# Reshaping a minibinder's interface with RuvC

RuvC is a bacterial crossover junction endodeoxyribonuclease, an enzyme that cuts Holliday junctions in DNA. The site considered here is mostly helical, with nonpolar side chains bordered by charged residues, glycine-containing loops and stretches of strand.

Target sequence: MKILGIDPGTRIAGYGLIEKRGPGITVIEYGSIKTDKSHNFPQRLKFIHYKIMDIISKHQPDQMATEEIFYGKNIKSAIKIGEGRGIVFLCAALADIPITEYAATVVKKAVVGNGNAHKGQVQEMVKIILGLSEIPKPDDVSDALAIAICHSHNVARILQQDTDERR

Starting binder, 80 residues: MTVEEIVREAAEQSAEVTEELYRIQKIHSAELKESFLLYLFYAFVGDSGLTEFDDPEELKRLKREYMRAYLEIRKRRARQ

This is the structural model for those sequences.
Amino acid sequence: MKILGIDPGTRIAGYGLIEKRGPGITVIEYGSIKTDKSHNFPQRLKFIHYKIMDIISKHQPDQMATEEIFYGKNIKSAIKIGEGRGIVFLCAALADIPITEYAATVVKKAVVGNGNAHKGQVQEMVKIILGLSEIPKPDDVSDALAIAICHSHNVARILQQDTDERR
Amino acid sequence: MTVEEIVREAAEQSAEVTEELYRIQKIHSAELKESFLLYLFYAFVGDSGLTEFDDPEELKRLKREYMRAYLEIRKRRARQ
């Protein structure tokens, strides 16, 4: 089972692709989608859309996951994240791939064991879990991988619930 | 398998994984060791399909039982 985790944004989006075999996971590919600062907002969204669809076409993920929006003290940042998220959901819909959202605390519990973990703790655990030689950069890549890892722990129960709710 | 059997099997597998990891990699941080053990709890018990995993109160109980079983297994292996 291939799981694509995405940490959305309108300037930089992180992605991480893992393969799940039972409780075991391996990394397939990870990276960032960086938009050109000279592009206007519609052009940045178009670029992100095409890059995500390219990743989907190349790897054929079975499942997608992303992080829920958190409305902190900075509403402008939350709005920008929401705009990038809209593109991710559109890509999932166009590709007919199930997508699941996770709260930041759920992702941190899955990777570090502590819902209040700091960014550095998440990055170190992503490196250890996936057997990487170094912490992936930029930070959005580690966040995307953490989301994918989190989904790998929950996907079996999610698929069981969907089966039980049919009819 | 019962819930208790699933949790104990997860603790057994985690004891094997951590023993191998510590032998190959010198992880000295108690915080990283604890984080990795809790990651293994989520990996093994989360993949089992137990619906108790989704209930916050049951999750706390499962985690406690897992940790107890893990420590018992580690003590047993240390006496070899």

All structures and binding effects described here are predicted by a model, and none is an experimental finding.

The starting binder meets the target mainly through helix 3. Its Leu32, Ser35, Phe36 and Tyr39 cover a surface that includes target Val112, Met125, Ile128 and Ile129, while its Glu31 and Asp47 make polar contacts on either side. Each step applies several swaps to the parent, the best design so far, and they carry forward only if the variant is a better predicted binder.

## The surface around target Ile128

Step 1, F36L/G46A/F53D, gives a poorer predicted binder. In the parent's helix 3, Phe36 lies against target Met125 and Ile128, and the Gly46 backbone hydrogen-bonds to target Arg157. Binder Phe53, in the following loop, rests on that same arginine. The variant cannot be placed reliably on the target, so its contacts are unknown, but losing both aromatic rings may leave less surface for packing.

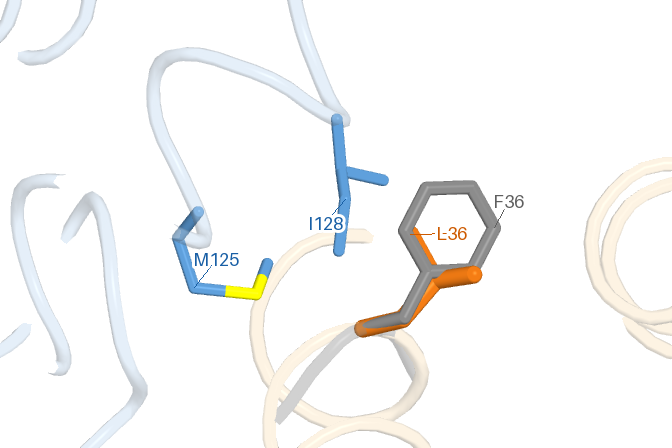
F36L beside target Met125 and Ile128, with the old side chain in gray, the new one in orange and target residues in blue. The close-ups each come from a single predicted structure, whose polar contacts are dashed; the text goes by what most predictions agree on, which may be fewer bonds.

Step 2, Q25L/E58I/K63L, is predicted to boost binding greatly. Gln25 in binder helix 2 has no lasting target contact, whereas Leu25 settles against target Ile128, a natural partner for a nonpolar side chain. Binder positions 58 and 63, in helix 4, make no stable contact before or after.

Helix 3 also adjusts. Its Tyr39 gains target Val111 and Met125 and its Ala43 gains target His153, while its Leu32 loses target Glu124 and its Tyr42 loses target Ala110 and His153. Better hydrophobic packing is a plausible explanation, though no swap can be credited alone. This variant becomes the parent.

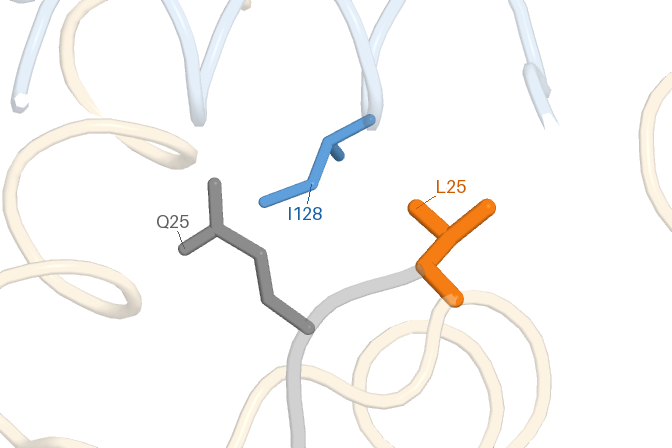
Q25L next to target Ile128, with the old binder overlaid on the new pose.

## Helix 3 and its neighbours

With F36Y/Y39L/A43L in step 3, predicted affinity is far lower. The parent's Tyr39 nestles among target Val111, Met125, Ile129 and His153, flanked along helix 3 by Phe36 and Ala43. No dependable arrangement emerges for the variant. Leucine may fill the tyrosine's space poorly, while a hydroxyl at position 36 or extra bulk at 43 could disturb the fit.

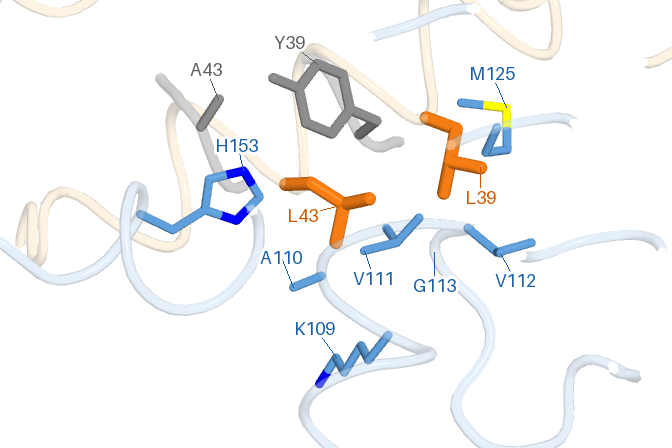
Y39L and A43L on the parent's pose, near target Val111, Met125 and His153.

Step 4 makes Y39M/Y42E/R74M, and the predicted effect is strongly negative. The parent's Tyr42 lies over target Lys109 and Gly113, and its Arg74, in helix 4, hydrogen-bonds to the backbone of target Ile128 and Ile129. The variant's placement is uncertain. Methionine cannot reproduce those bonds, and any attraction between the new glutamate and the target lysine apparently fails to offset the combined changes.

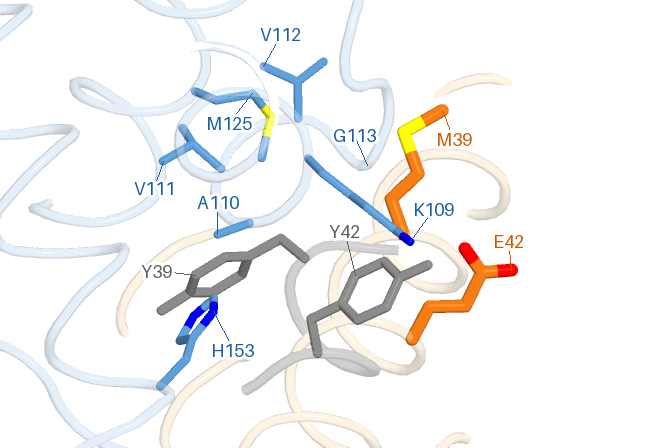
Y39M and Y42E on the parent's pose, with target Lys109, Gly113 and Met125.

F36M/Y39K/Y42S, in step 5, is predicted to be severely damaging. It strips helix 3 of the rings that cover target Met125, Ile128, Ile129 and Lys109, and the resulting complex is poorly defined. Lysine at binder position 39 would also bring a charge into largely nonpolar surroundings, which is usually costly.

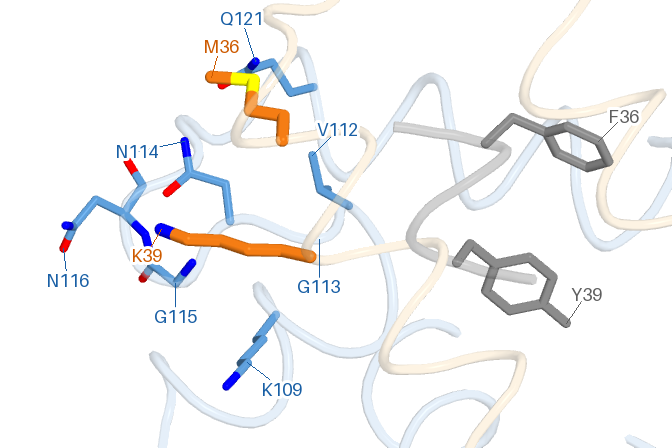
Y39K and F36M on the parent's pose, with target Lys109, Val112 and Gln121.

Step 6, L25P/A69G/R74I, yields a much poorer predicted binder. The parent's Leu25 meets target Ile128, its Ala69 in helix 4 grazes target Pro23, and its Arg74 bonds to the target backbone. New contacts cannot be assigned. Proline and glycine both tend to destabilize helices, and an isoleucine side chain donates no hydrogen bonds, so both fold and interface may suffer.

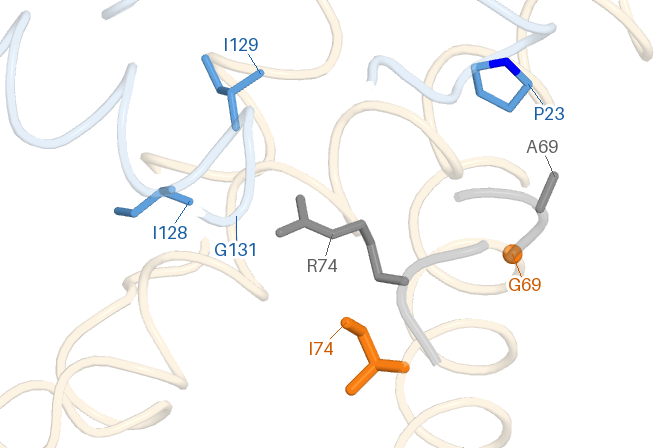
R74I and A69G on the parent's pose, near target Pro23, Ile128 and Ile129.

In step 7, F36L/Y42F/Y66F is predicted to diminish binding sharply. The parent's Tyr42 sits on target Lys109 and Gly113, and its Tyr66, in helix 4, on target Pro23. Each loses only a hydroxyl, while position 36 loses its ring beside target Met125 and Ile128. The variant has no reliable placement, and the old contacts do not readily explain so large an effect from such mild swaps.

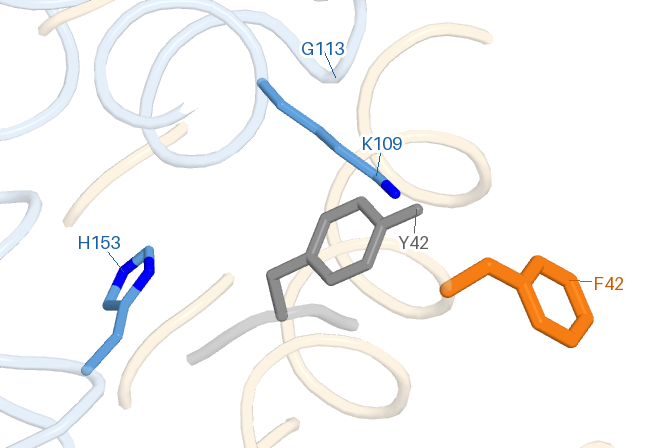
Y42F on the parent's pose, with target Lys109, Gly113 and His153.

Step 8 introduces L38F/Y39R/Y42W, and predicted affinity is much lower. Binder Leu38 and Tyr42 both lie against target Gly113 in the parent, where the lack of a side chain allows close approach. Larger rings might crowd that loop, and arginine may be ill suited to the nonpolar surroundings of binder Tyr39. The modelled complex is too uncertain to separate these possibilities.

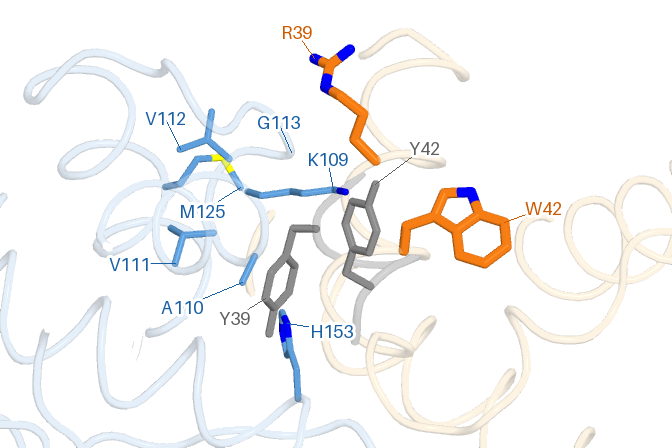
Y39R and Y42W on the parent's pose, beside target Lys109, Val111, Gly113 and Met125.

For step 9, E31T/Y39W/Y42E, the predicted effect is large and negative. The parent's Glu31 hydrogen-bonds to target Gln121, and threonine may be too short to do so. Further along helix 3, tryptophan changes the shape presented to target Met125, and glutamate removes the ring over target Lys109. Where the new side chains settle is unresolved.

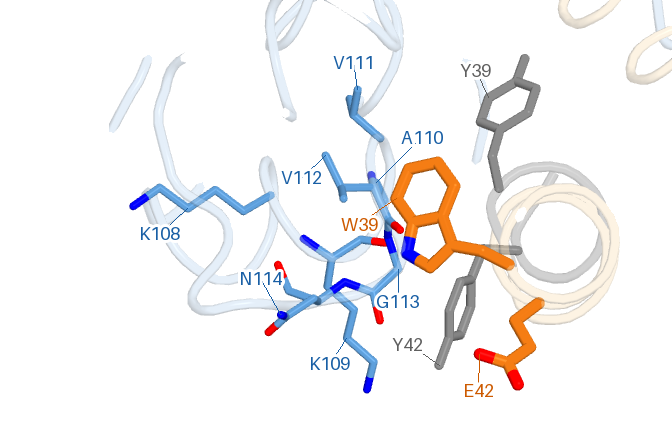
Y39W and Y42E on the parent's pose, along target Lys108 to Asn114.

Step 10, Y39W/Y42A/R77V, is predicted to be highly damaging. Alanine offers little to replace binder Tyr42 at target Lys109 and Gly113, and valine cannot reproduce the hydrogen bond from Arg77, in helix 4, to the backbone of target Ile25. No trustworthy contacts emerge. Keeping an aromatic ring at binder position 39 is evidently insufficient in this combination.

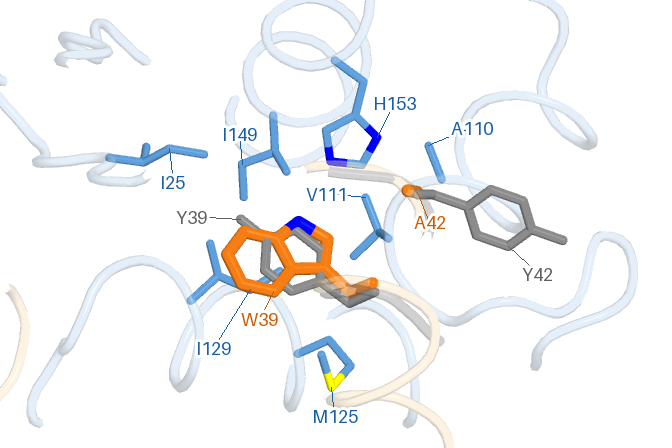
Y39W and Y42A with target Val111, Met125, Ile129 and His153.

## Polar contacts at target Lys20 and Gln121

Step 11, F36L/D47V/R74W, gives a far poorer predicted binder. The parent's Asp47, late in helix 3, forms a salt bridge with target Lys20, which valine cannot make. The other swaps alter the ring against target Met125 and the hydrogen-bond donor to the backbone of target Ile128 and Ile129. With the variant's position in doubt, any of these could contribute.

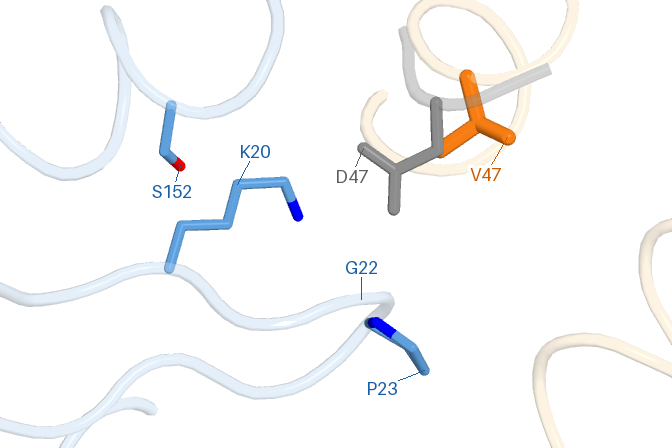
D47V on the parent's pose, near target Lys20, Gly22, Pro23 and Ser152.

E31I/Y39N/R74Q, in step 12, is predicted to diminish binding greatly. Isoleucine lacks the polar group that binder Glu31 offers target Gln121, and asparagine is small and polar for the space beside target Val111 and Ile129. Glutamine can donate hydrogen bonds but may not reach the target backbone as binder Arg74 does. These are inferences from the parent, since the variant's geometry is unclear.

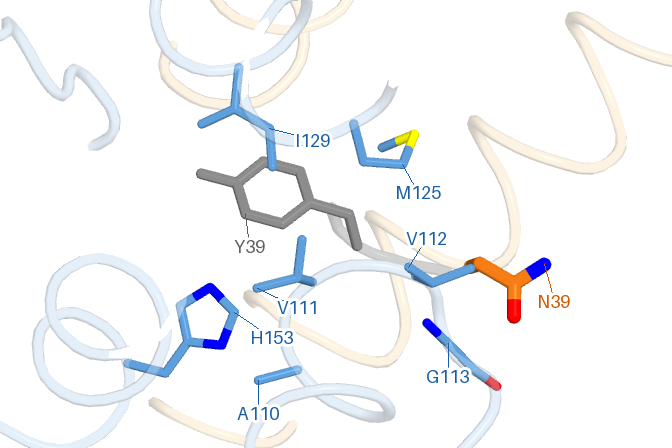
Y39N on the parent's pose, among target Val111, Met125, Ile129 and His153.

Step 13 brings G46N/D47F/L50D, with a strongly negative predicted effect. In the parent, Gly46 only brushes target His153, and Leu50, in the loop after helix 3, skims target Arg157. The variant has no well-defined fit. Removing the charge that pairs with target Lys20 is one possible cause, though crowding at binder position 46 or an altered loop could also matter.

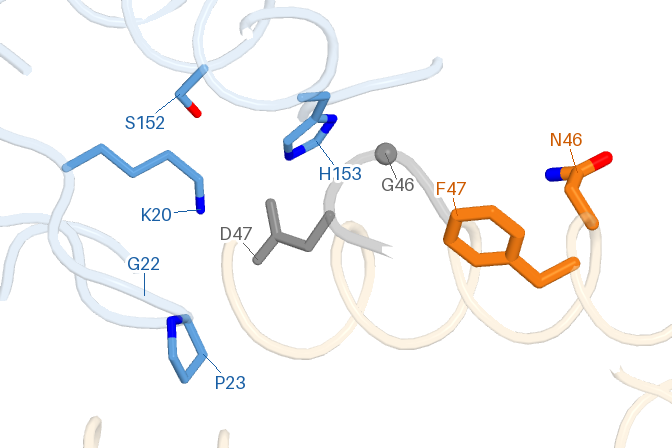
D47F and G46N on the parent's pose, with target Lys20, Pro23 and His153.

## Helix 4 and the loop at target Pro23

After Y39H/D47W/Y70V in step 14, predicted affinity is far lower. The parent's Tyr70, in helix 4, rests on target Pro23, a commonly favorable pairing of rings that valine cannot mimic. Histidine offers less nonpolar surface to target Met125 and Ile129, and tryptophan cannot form the salt bridge with target Lys20. The variant cannot be positioned with confidence, perhaps because several regions weaken together.

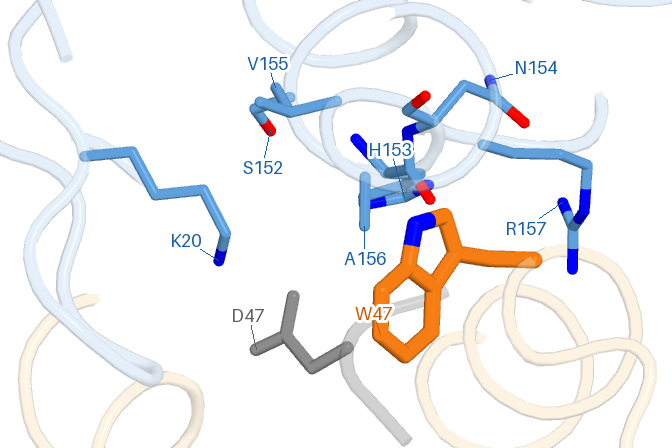
D47W on the parent's pose, with target Lys20 and Ser152 to Arg157.

Step 15, V45L/A69E/R77Q, is predicted to be advantageous. In helix 4, Glu69 lies against target Pro23, which Ala69 only grazes, plausibly because the longer side chain reaches further. Binder Gln77 gives up the arginine's hydrogen bond to the backbone of target Ile25 and just brushes target Ile25 and Thr26. In helix 3, Val45 has a marginal contact with target Arg157, while Leu45 has no persistent one. The added packing may outweigh these losses, but the swaps are not tested separately. All three pass into the new parent.

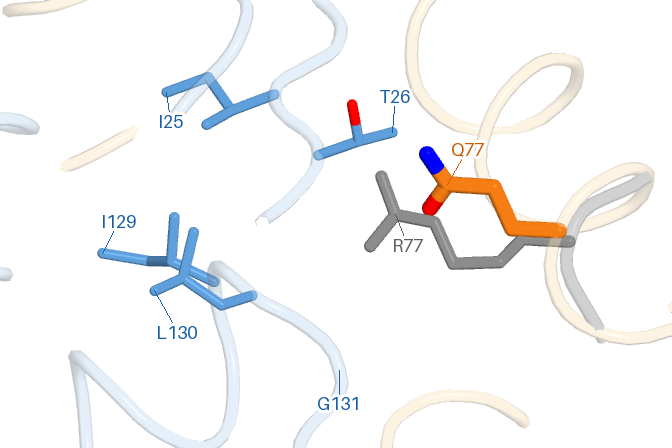
R77Q near target Ile25, Thr26 and Ile129 to Gly131.

## Along the target helix from Gln121 to Ile129

Step 16, E31P/Y39V/I73T, produces a much poorer predicted binder. The parent's Ile73, in helix 4, covers target Pro23 and Gly24, and threonine is smaller and more polar. Proline removes the group that bonds to target Gln121, while valine is probably too short to span target Val111, Met125, Ile129 and His153 as binder Tyr39 does. The new contacts remain undetermined.

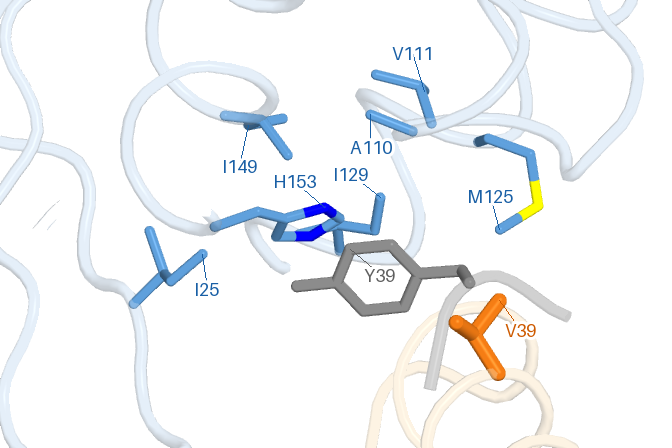
Y39V on the parent's pose, with target Val111, Met125, Ile129 and His153.

In step 17, L25F/E31Q/F36Y is predicted to be very damaging. Binder Leu25 and Phe36 both meet target Ile128 in the parent, and there may be little room for added bulk or a hydroxyl. Glutamine could in principle retain the hydrogen bond to target Gln121. Without a dependable model of the complex, the cause stays open, and the parent is kept.

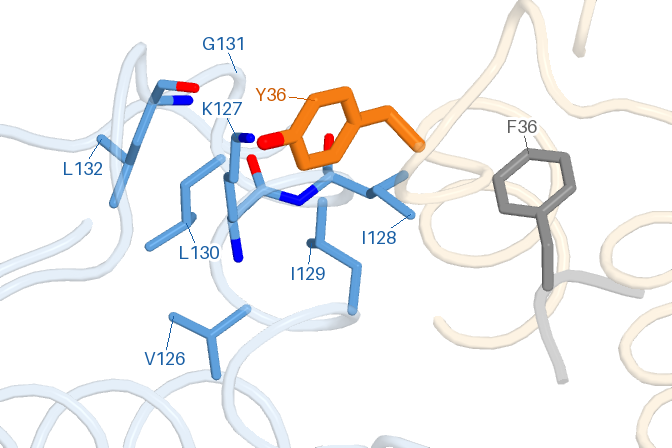
F36Y on the parent's pose, beside target Val126 to Leu132.

## The interface as a whole

The best design comes from step 15 and carries Q25L/V45L/E58I/K63L/A69E/R77Q. It is a far better predicted binder than the start, and its interface is modelled with confidence.

Final binder sequence: MTVEEIVREAAEQSAEVTEELYRILKIHSAELKESFLLYLFYAFLGDSGLTEFDDPEILKRLLREYMREYLEIRKRQARQ

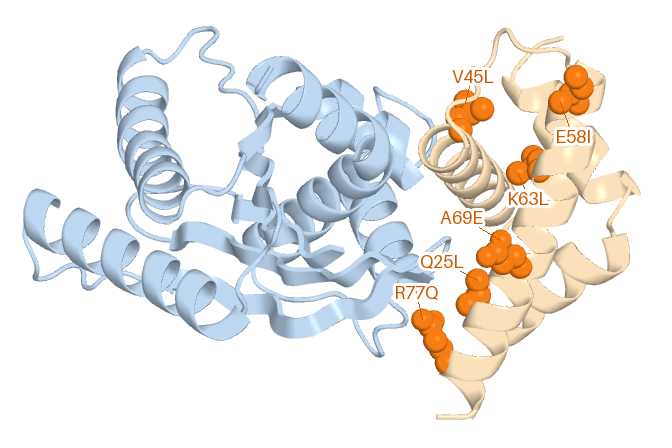
The whole final complex, with the target in pale blue, the binder in pale orange and side chains that differ from the start as orange spheres.

The predictions favor a nonpolar centre. Binder Leu25, Ile27, Leu32 and Phe36 gather around target Ile128, and binder Tyr39 spans target Val111, Met125, Ile129 and His153, with the binder's small Ser35 and Ala43 alongside. Binder Leu38 and Tyr42 cover target Gly113. A second patch, at target Pro23, takes the rings of binder Tyr66 and Tyr70 and the side chains of Glu69 and Ile73.

Around this packing, the favored design keeps matched polar groups: binder Glu31 accepts a hydrogen bond from target Gln121, binder Asp47 pairs with target Lys20, and binder Arg74 donates to the backbone of target Ile128 and Ile129. The hydrogen bond from binder Arg77 appears dispensable.

The predictions disfavor combinations that shrink, enlarge or charge the aromatic residues at binder positions 36, 39 and 42, replace Glu31, Asp47 or Arg74, or put proline or glycine into the helices. Because every swap comes with others, these preferences are inferred from groups of changes. Overall, they favor preserving the aromatic face of helix 3 and its polar partners while extending the packing at target Ile128 and Pro23.